A binder for this site on an actinomycete Rieske domain-containing protein faces a mixed chemical problem. It has to cover aromatic side chains carried on strands while accommodating nearby charges and the polar groups of the surrounding loops.

Target: MSLLRITGPGRVVAADGRAFAVVEHGGRWHVVDADCPHNRGPLEHGWIRDGLLVCPSHWYRFDLGTGECDVSPQHRLGVYPVVERDGVRYADVGDPPAPLSWSERLRAHARGE

Starting minibinder, 91 residues: GLKNLSKEELLKILDKALERLEEIYSEMTDDEKKKSKKVNAKIAEQNKKYFNEENIEKAELIEKVIKKRFPKDKLLFEFVKNMLIYGELSQ

Co-folded model of the target and the binder:
Amino acid sequence: MSLLRITGPGRVVAADGRAFAVVEHGGRWHVVDADCPHNRGPLEHGWIRDGLLVCPSHWYRFDLGTGECDVSPQHRLGVYPVVERDGVRYADVGDPPAPLSWSERLRAHARGE
Amino acid sequence: GLKNLSKEELLKILDKALERLEEIYSEMTDDEKKKSKKVNAKIAEQNKKYFNEENIEKAELIEKVIKKRFPKDKLLFEFVKNMLIYGELSQ
């Protein structure tokens, strides 16, 4: 369990380099990946429309509870629980994902061409 | 991405894509438009450095279609141009 202290809406970067966005909606803080899975648009600059988080780049919309994209099921946003301990709020961001193997990096490179 | 489409495939999807983008844009507040413009301009400026000459014909086609669709709305034209040419095509 990796807890990241959060103090308000905005971009927060964990010690391992992963970036997260804190979004306020409905009187609650929500923590998601900072970079939109489609094109890495900065979700800390997004806004809420019809209860969904809207990416400011290509306007994809994400459910703050599930991370599901309203128009593309293949674009899923990481969503992280907020926990409170002694009046301090944290995001439970877990451990960083395992590094890609060289074969996975090779396939990712080929797709990027 | 738009980079991997033939010109014919690109033409097929552009009309629908522009219709969707116009609908979303019309519902945005001035503050949302301002935020989105700033984000997309920053991405477009970075992507111009890596723009591949192979994409020039597609970029010209996209720009021609956008201009025909939005002939009087310079703000929307520039918005969609940055988004599609320098945001999608350049990747």

All structures and outcomes here are inferred from computational predictions rather than measured. Each trial is compared with the parent sequence, the best design up to that point, and every substitution is in the binder.

## Trial 1: I24L+E27P+F79W

With I24L+E27P+F79W, predicted affinity falls. Binder Ile24 and Phe79 originally rest against target Trp59, and the Glu27 backbone hydrogen-bonds to target Arg49. The variant cannot be placed reliably. Proline may disturb helix 1, but the three effects are inseparable.

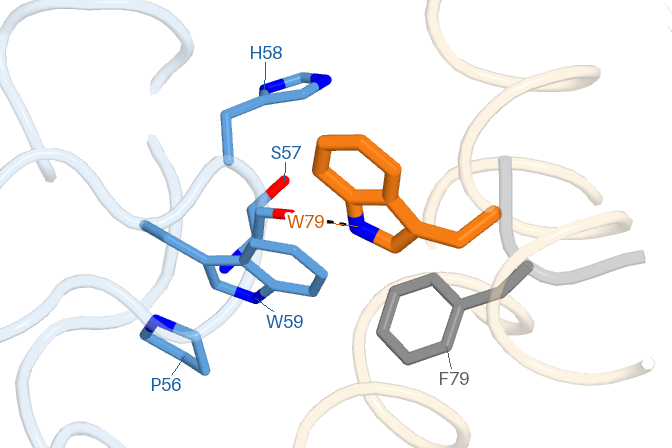
F79W beside target Pro56, Ser57, His58 and Trp59, with the old side chain gray, the new one orange and target residues blue. Dashes in these pictures mark polar contacts in a single prediction; the text follows the consensus of the predictions, so the two can differ.

## Trial 2: E32D+I43L

E32D+I43L ranks better and becomes the parent sequence. In helix 2, the shorter Asp32 still meets target Trp47 but loses the salt bridge to Arg49, while Leu43 only grazes the target. Binder Arg20 and Ile24 gain packing against target Val71 and Arg61, respectively, which may compensate.

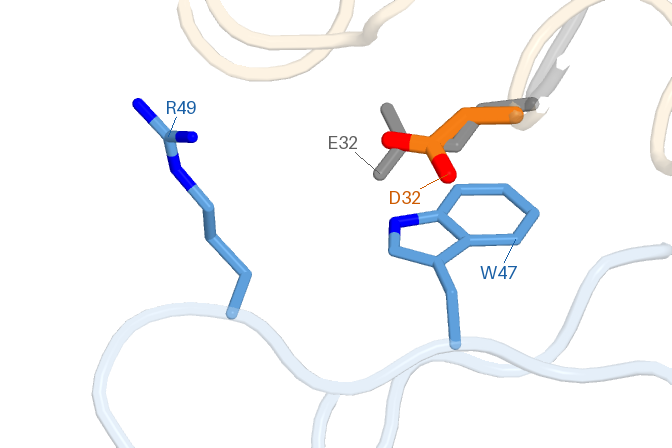
E32D with target Trp47 and Arg49.

## Trial 3: Y25V+L43R

The modelled interaction gets much weaker with Y25V+L43R. Binder Tyr25, in helix 1, lies against target Trp59, and a small valine probably cannot replace that ring. No dependable structure emerges, so the new charge at binder position 43 may also contribute.

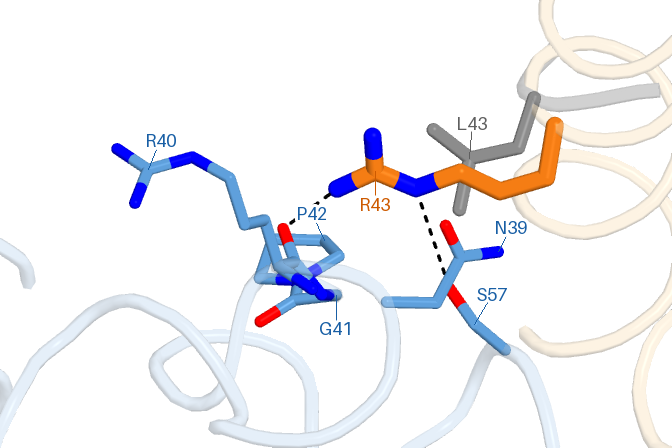
L43R near target Asn39 through Pro42, and Ser57.

## Trial 4: K35Q+E88K

K35Q+E88K is computed to be strongly unfavorable. In the parent sequence, Lys35 scarcely reaches the target, whereas Glu88 in helix 4 hydrogen-bonds to target His38 and Tyr60. The charge reversal is therefore the likelier cause, although the variant's placement is uncertain.

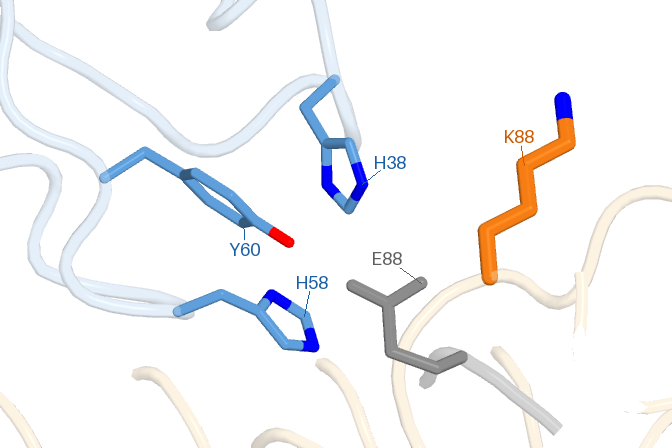
E88K overlaid on the parent's pose, with target His38, His58 and Tyr60.

## Trial 5: D32F+K35L+E88S

For D32F+K35L+E88S, predicted affinity falls sharply. The binder sheds three charges, including the acid beside target Trp47 and the one bonded to target His38 and Tyr60. Without a trustworthy complex, the cause stays unresolved.

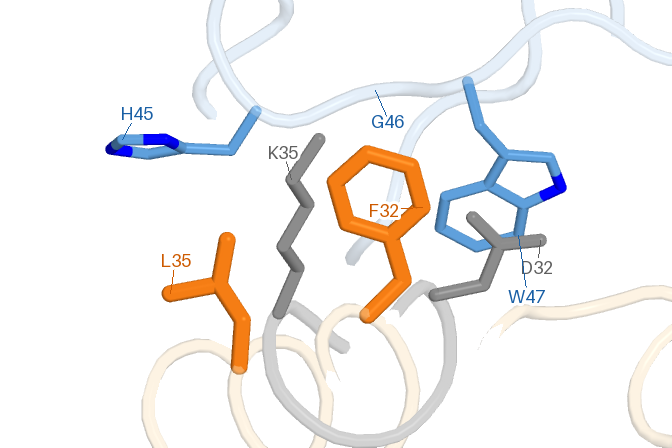
D32F and K35L beside target His45, Gly46 and Trp47.

## Trial 6: A17K+L21Y+D32E

A17K+L21Y+D32E makes the modelled interaction stronger, and all three are carried forward. Binder Glu32 regains its salt bridge to target Arg49, and Tyr21 in helix 1 offers target Trp59 an aromatic ring in place of leucine. Binder Lys17 makes no lasting contact. Bridge and ring are both plausible contributors, but neither is tested alone.

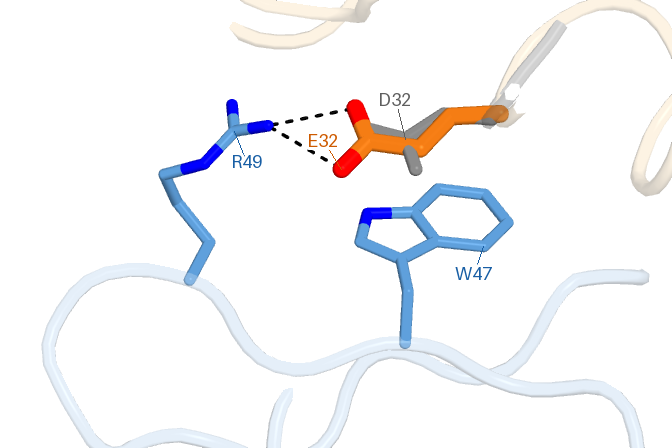
D32E with target Trp47 and Arg49.

## Trial 7: M83Y

M83Y ranks far worse. From helix 4, binder Met83 spans target His58 and Trp59, while tyrosine reaches only His58. The salt bridge from binder Arg20 to target Asp70 also disappears, as does the bond from binder Asn40 to the target's Ser57 backbone. A flexible chain apparently fits here better than a rigid ring.

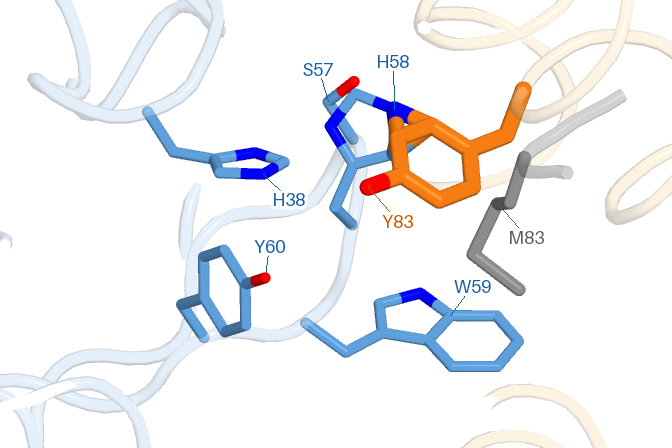
M83Y among target His38 and Ser57 through Tyr60.

## Trial 8: F79I

With F79I, predicted affinity rises, and the substitution joins the parent sequence. Both side chains contact target Trp59 from helix 4. Binder Ser36 now shifts its packing from target Trp47 to Trp59, binder Lys35 meets Trp47, and binder Asn40 bonds to the target's Pro56 backbone. The smaller isoleucine may let helix 2 settle more snugly.

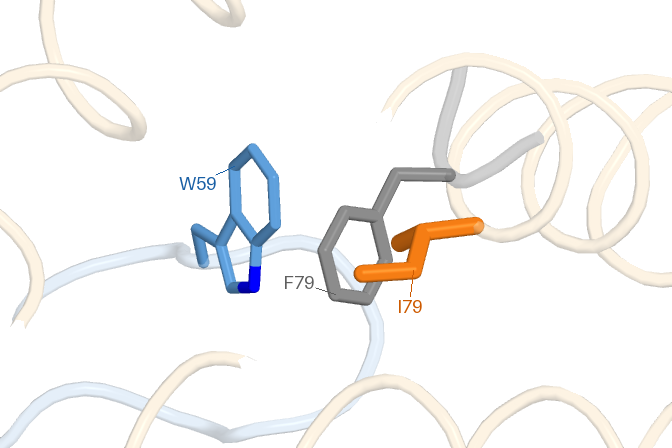
F79I against target Trp59.

## Trial 9: V39H+M83Y

V39H+M83Y is computed to be highly unfavorable. In helix 2, His39 trades valine's contact with target Ser57 for one with His45, and binder Tyr83 again misses target Trp59. Given trial 7, the tyrosine could explain much of the decline.

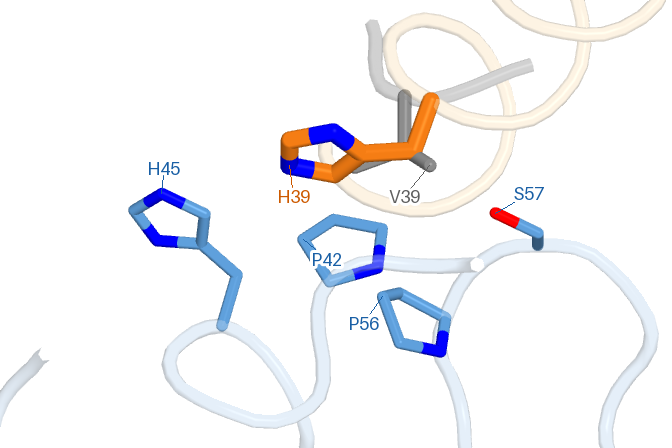
V39H with target Pro42, His45, Pro56 and Ser57.

## Trial 10: L43Q+E57K+R69K

L43Q+E57K+R69K leaves predicted affinity about level, so the parent sequence stays. Binder Gln43 gains a hydrogen bond to target Ser57 as binder Asn40 loses one, possibly an even exchange. The other two substitutions lie in helix 3 and make no persistent target contact.

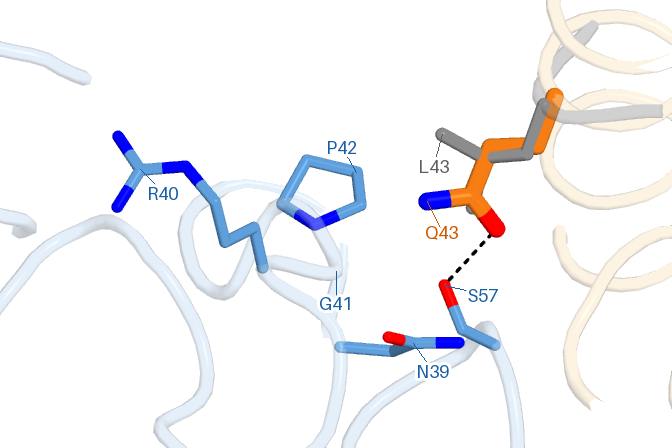
L43Q near target Asn39 through Pro42, and Ser57.

## Trial 11: E32F+M83N

E32F+M83N greatly weakens the modelled interaction. Binder Phe32 touches target Gly46, Trp47, Val54 and Pro56 but cannot form glutamate's salt bridge to Arg49, which binder Glu27 takes up. Binder Asn83 bonds to the target's Ser57 backbone and leaves Trp59. The new contacts seemingly fail to repay the lost ones.

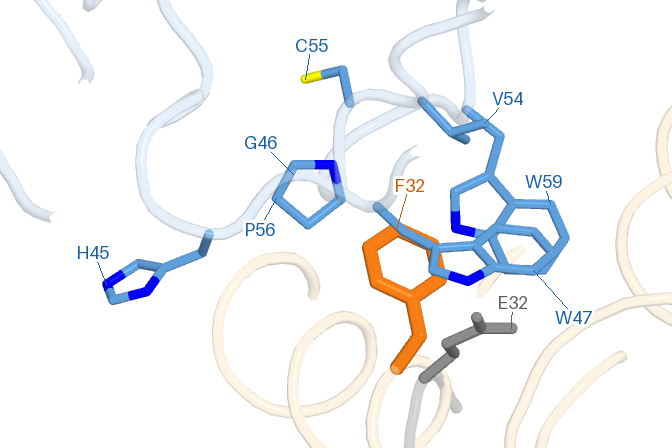
E32F among target residues including Gly46, Trp47, Val54 and Pro56.

## Trial 12: M28N

Predicted affinity falls steeply with M28N. Binder Met28 sits in the loop between helices 1 and 2, touching both target Trp47 and Trp59. The variant has no reliable bound structure, but a short, polar amide is probably poor cover for two indole rings.

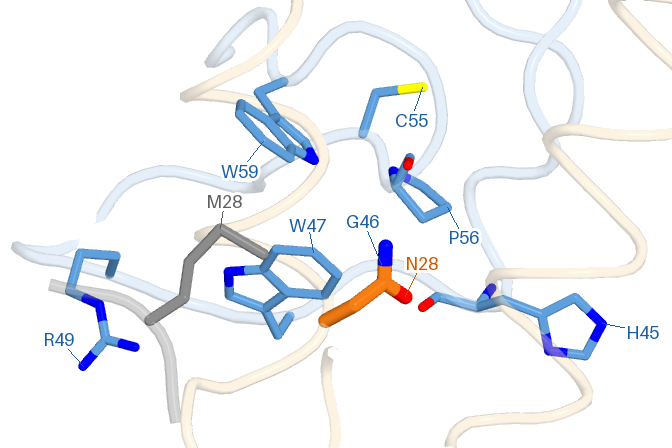
M28N overlaid on the parent's pose, near target Trp47, Arg49, Pro56 and Trp59.

## Trial 13: R20Y+K35W

R20Y+K35W ranks much worse. Binder Tyr20 preserves arginine's bond to the target's Trp59 backbone and its packing against Val71. Binder Trp35 adds a bond to the target's His45 backbone but gives up Trp47, and binder Asn40 loses its bond to the target's Ser57 side chain. These losses may matter, though neither substitution is isolated.

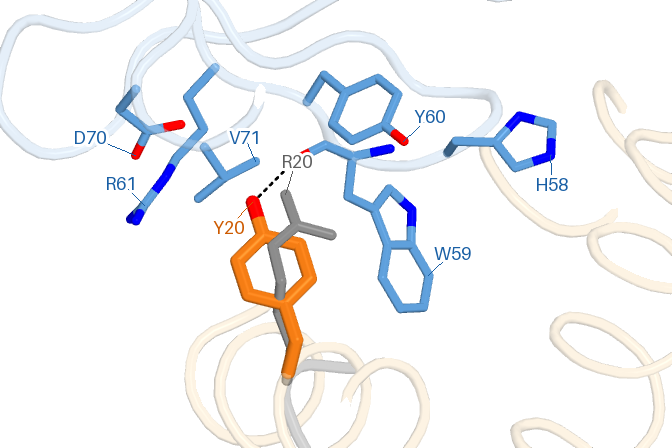
R20Y with target His58 through Arg61, Asp70 and Val71.

## Trial 14: V39Y

V39Y is computed to be unfavorable. Binder Val39 nestles against target Pro42, Pro56 and Ser57. Tyrosine keeps the prolines and hydrogen-bonds to target His45, but leaves Ser57. Binder Lys35 also loses His45, and binder Asn40 its bond to the Ser57 side chain, suggesting that the ring displaces useful neighbors.

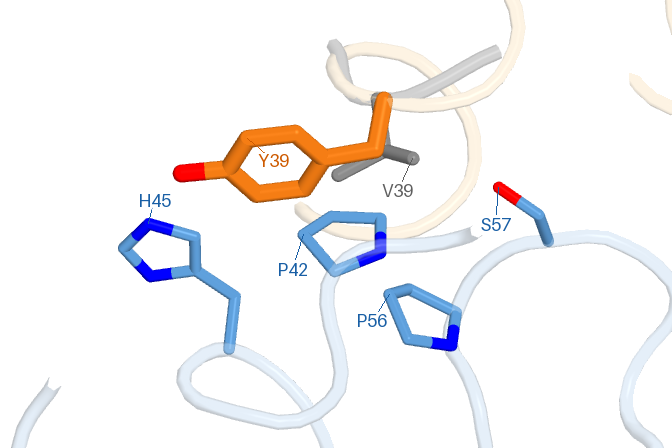
V39Y with target Pro42, His45, Pro56 and Ser57.

## Trial 15: R20W

R20W ranks about the same and is not kept. From helix 1, arginine bonds to the target's Trp59 backbone but sits near the like charge of target Arg61. Tryptophan removes both features and lies against target Trp59, Tyr60 and Val71, so gains and losses may cancel.

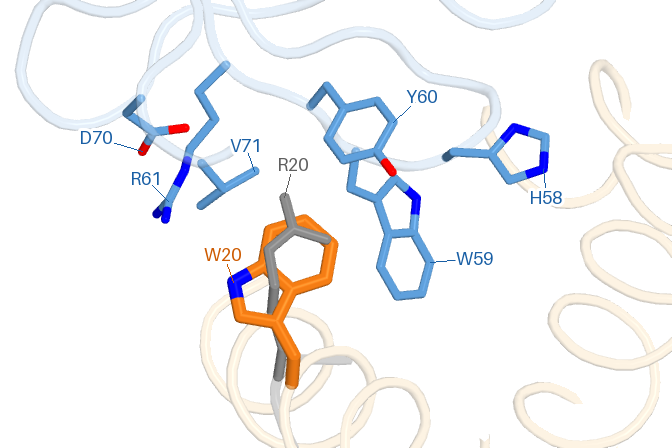
R20W with target His58 through Arg61, Asp70 and Val71.

## Trial 16: M28L

With M28L the modelled interaction is essentially unchanged, and methionine stays. Leucine maintains contact with target Trp47 and Trp59. Set beside trial 12, this suggests that the position needs hydrophobic bulk rather than methionine specifically.

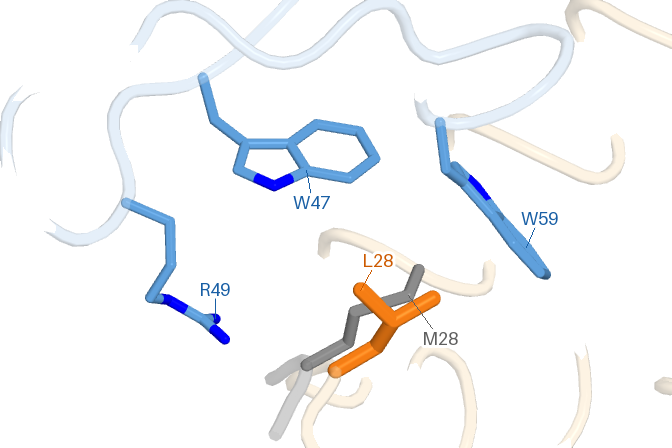
M28L with target Trp47, Arg49 and Trp59.

## Trial 17: E32V+V39F+M83Q

E32V+V39F+M83Q brings a large fall in predicted affinity. It removes the acid paired with target Arg49, adds bulk beside target Pro42 and Pro56, and puts a polar group where methionine meets target Trp59. Any could hurt, and the model is too uncertain to distinguish them.

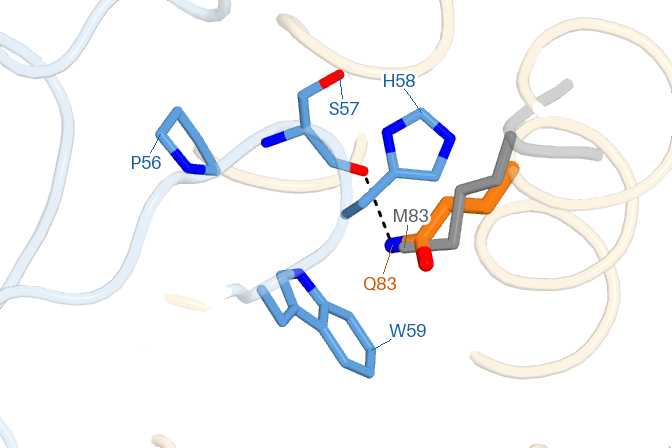
M83Q beside target Pro56 through Trp59.

## Trial 18: Y21L+E32L+L76V

Y21L+E32L+L76V ranks far worse, with no credible docked arrangement. The binder loses a ring against target Trp59 and the acid facing target Arg49. These seem likelier causes than shortening binder Leu76 in helix 4, which only brushes Trp59.

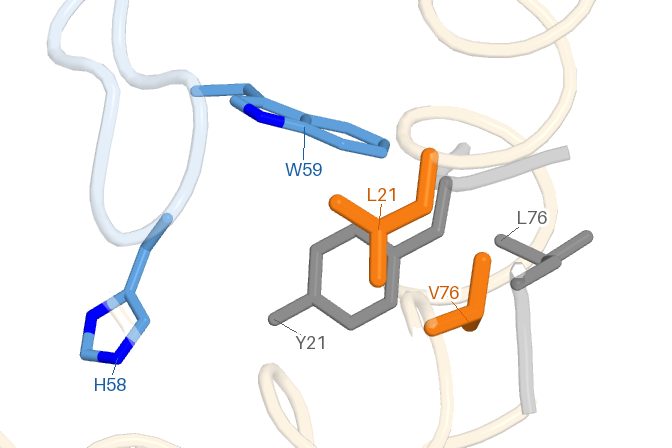
Y21L and L76V near target His58 and Trp59.

## The resulting design

The best design overall comes from trial 8. It differs from the start by A17K+L21Y+I43L+F79I, ranks far better, and has a confidently predicted interface.

Final sequence: GLKNLSKEELLKILDKKLERYEEIYSEMTDDEKKKSKKVNAKLAEQNKKYFNEENIEKAELIEKVIKKRFPKDKLLFEIVKNMLIYGELSQ

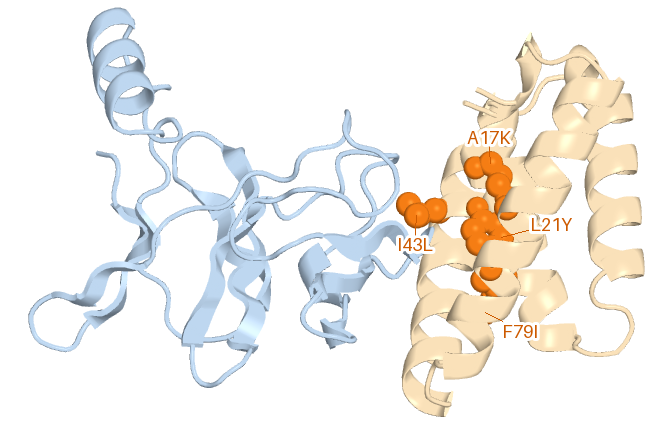
The final complex, with the target pale blue, the binder pale orange and side chains that differ from the start as orange spheres.

The predictions favor a hydrophobic enclosure around target Trp59, built from binder Tyr21, Ile24, Tyr25, Met28, Ile79 and Met83. Shape appears to matter more than size. Isoleucine outranks phenylalanine at position 79, methionine outranks tyrosine at 83, and either methionine or leucine at 28 also covers target Trp47.

Around this core, the favored design has a compact Val39 against the target's prolines, with binder Ser36 and Asn40 hydrogen-bonding to the target's loop backbone. Binder Glu32 pairs with target Arg49, although aspartate also appears in an improved variant, and binder Glu88 sits against target His38 and His58. Binder position 20 accepts arginine or tryptophan, and 43 appears to tolerate leucine or glutamine.

The predictions argue against a short polar residue at binder position 28 and bulky rings at 39 or 83. Removing the acid at 32 or 88, or placing an amide at 83, also looks unfavorable, though that evidence comes only from combined substitutions.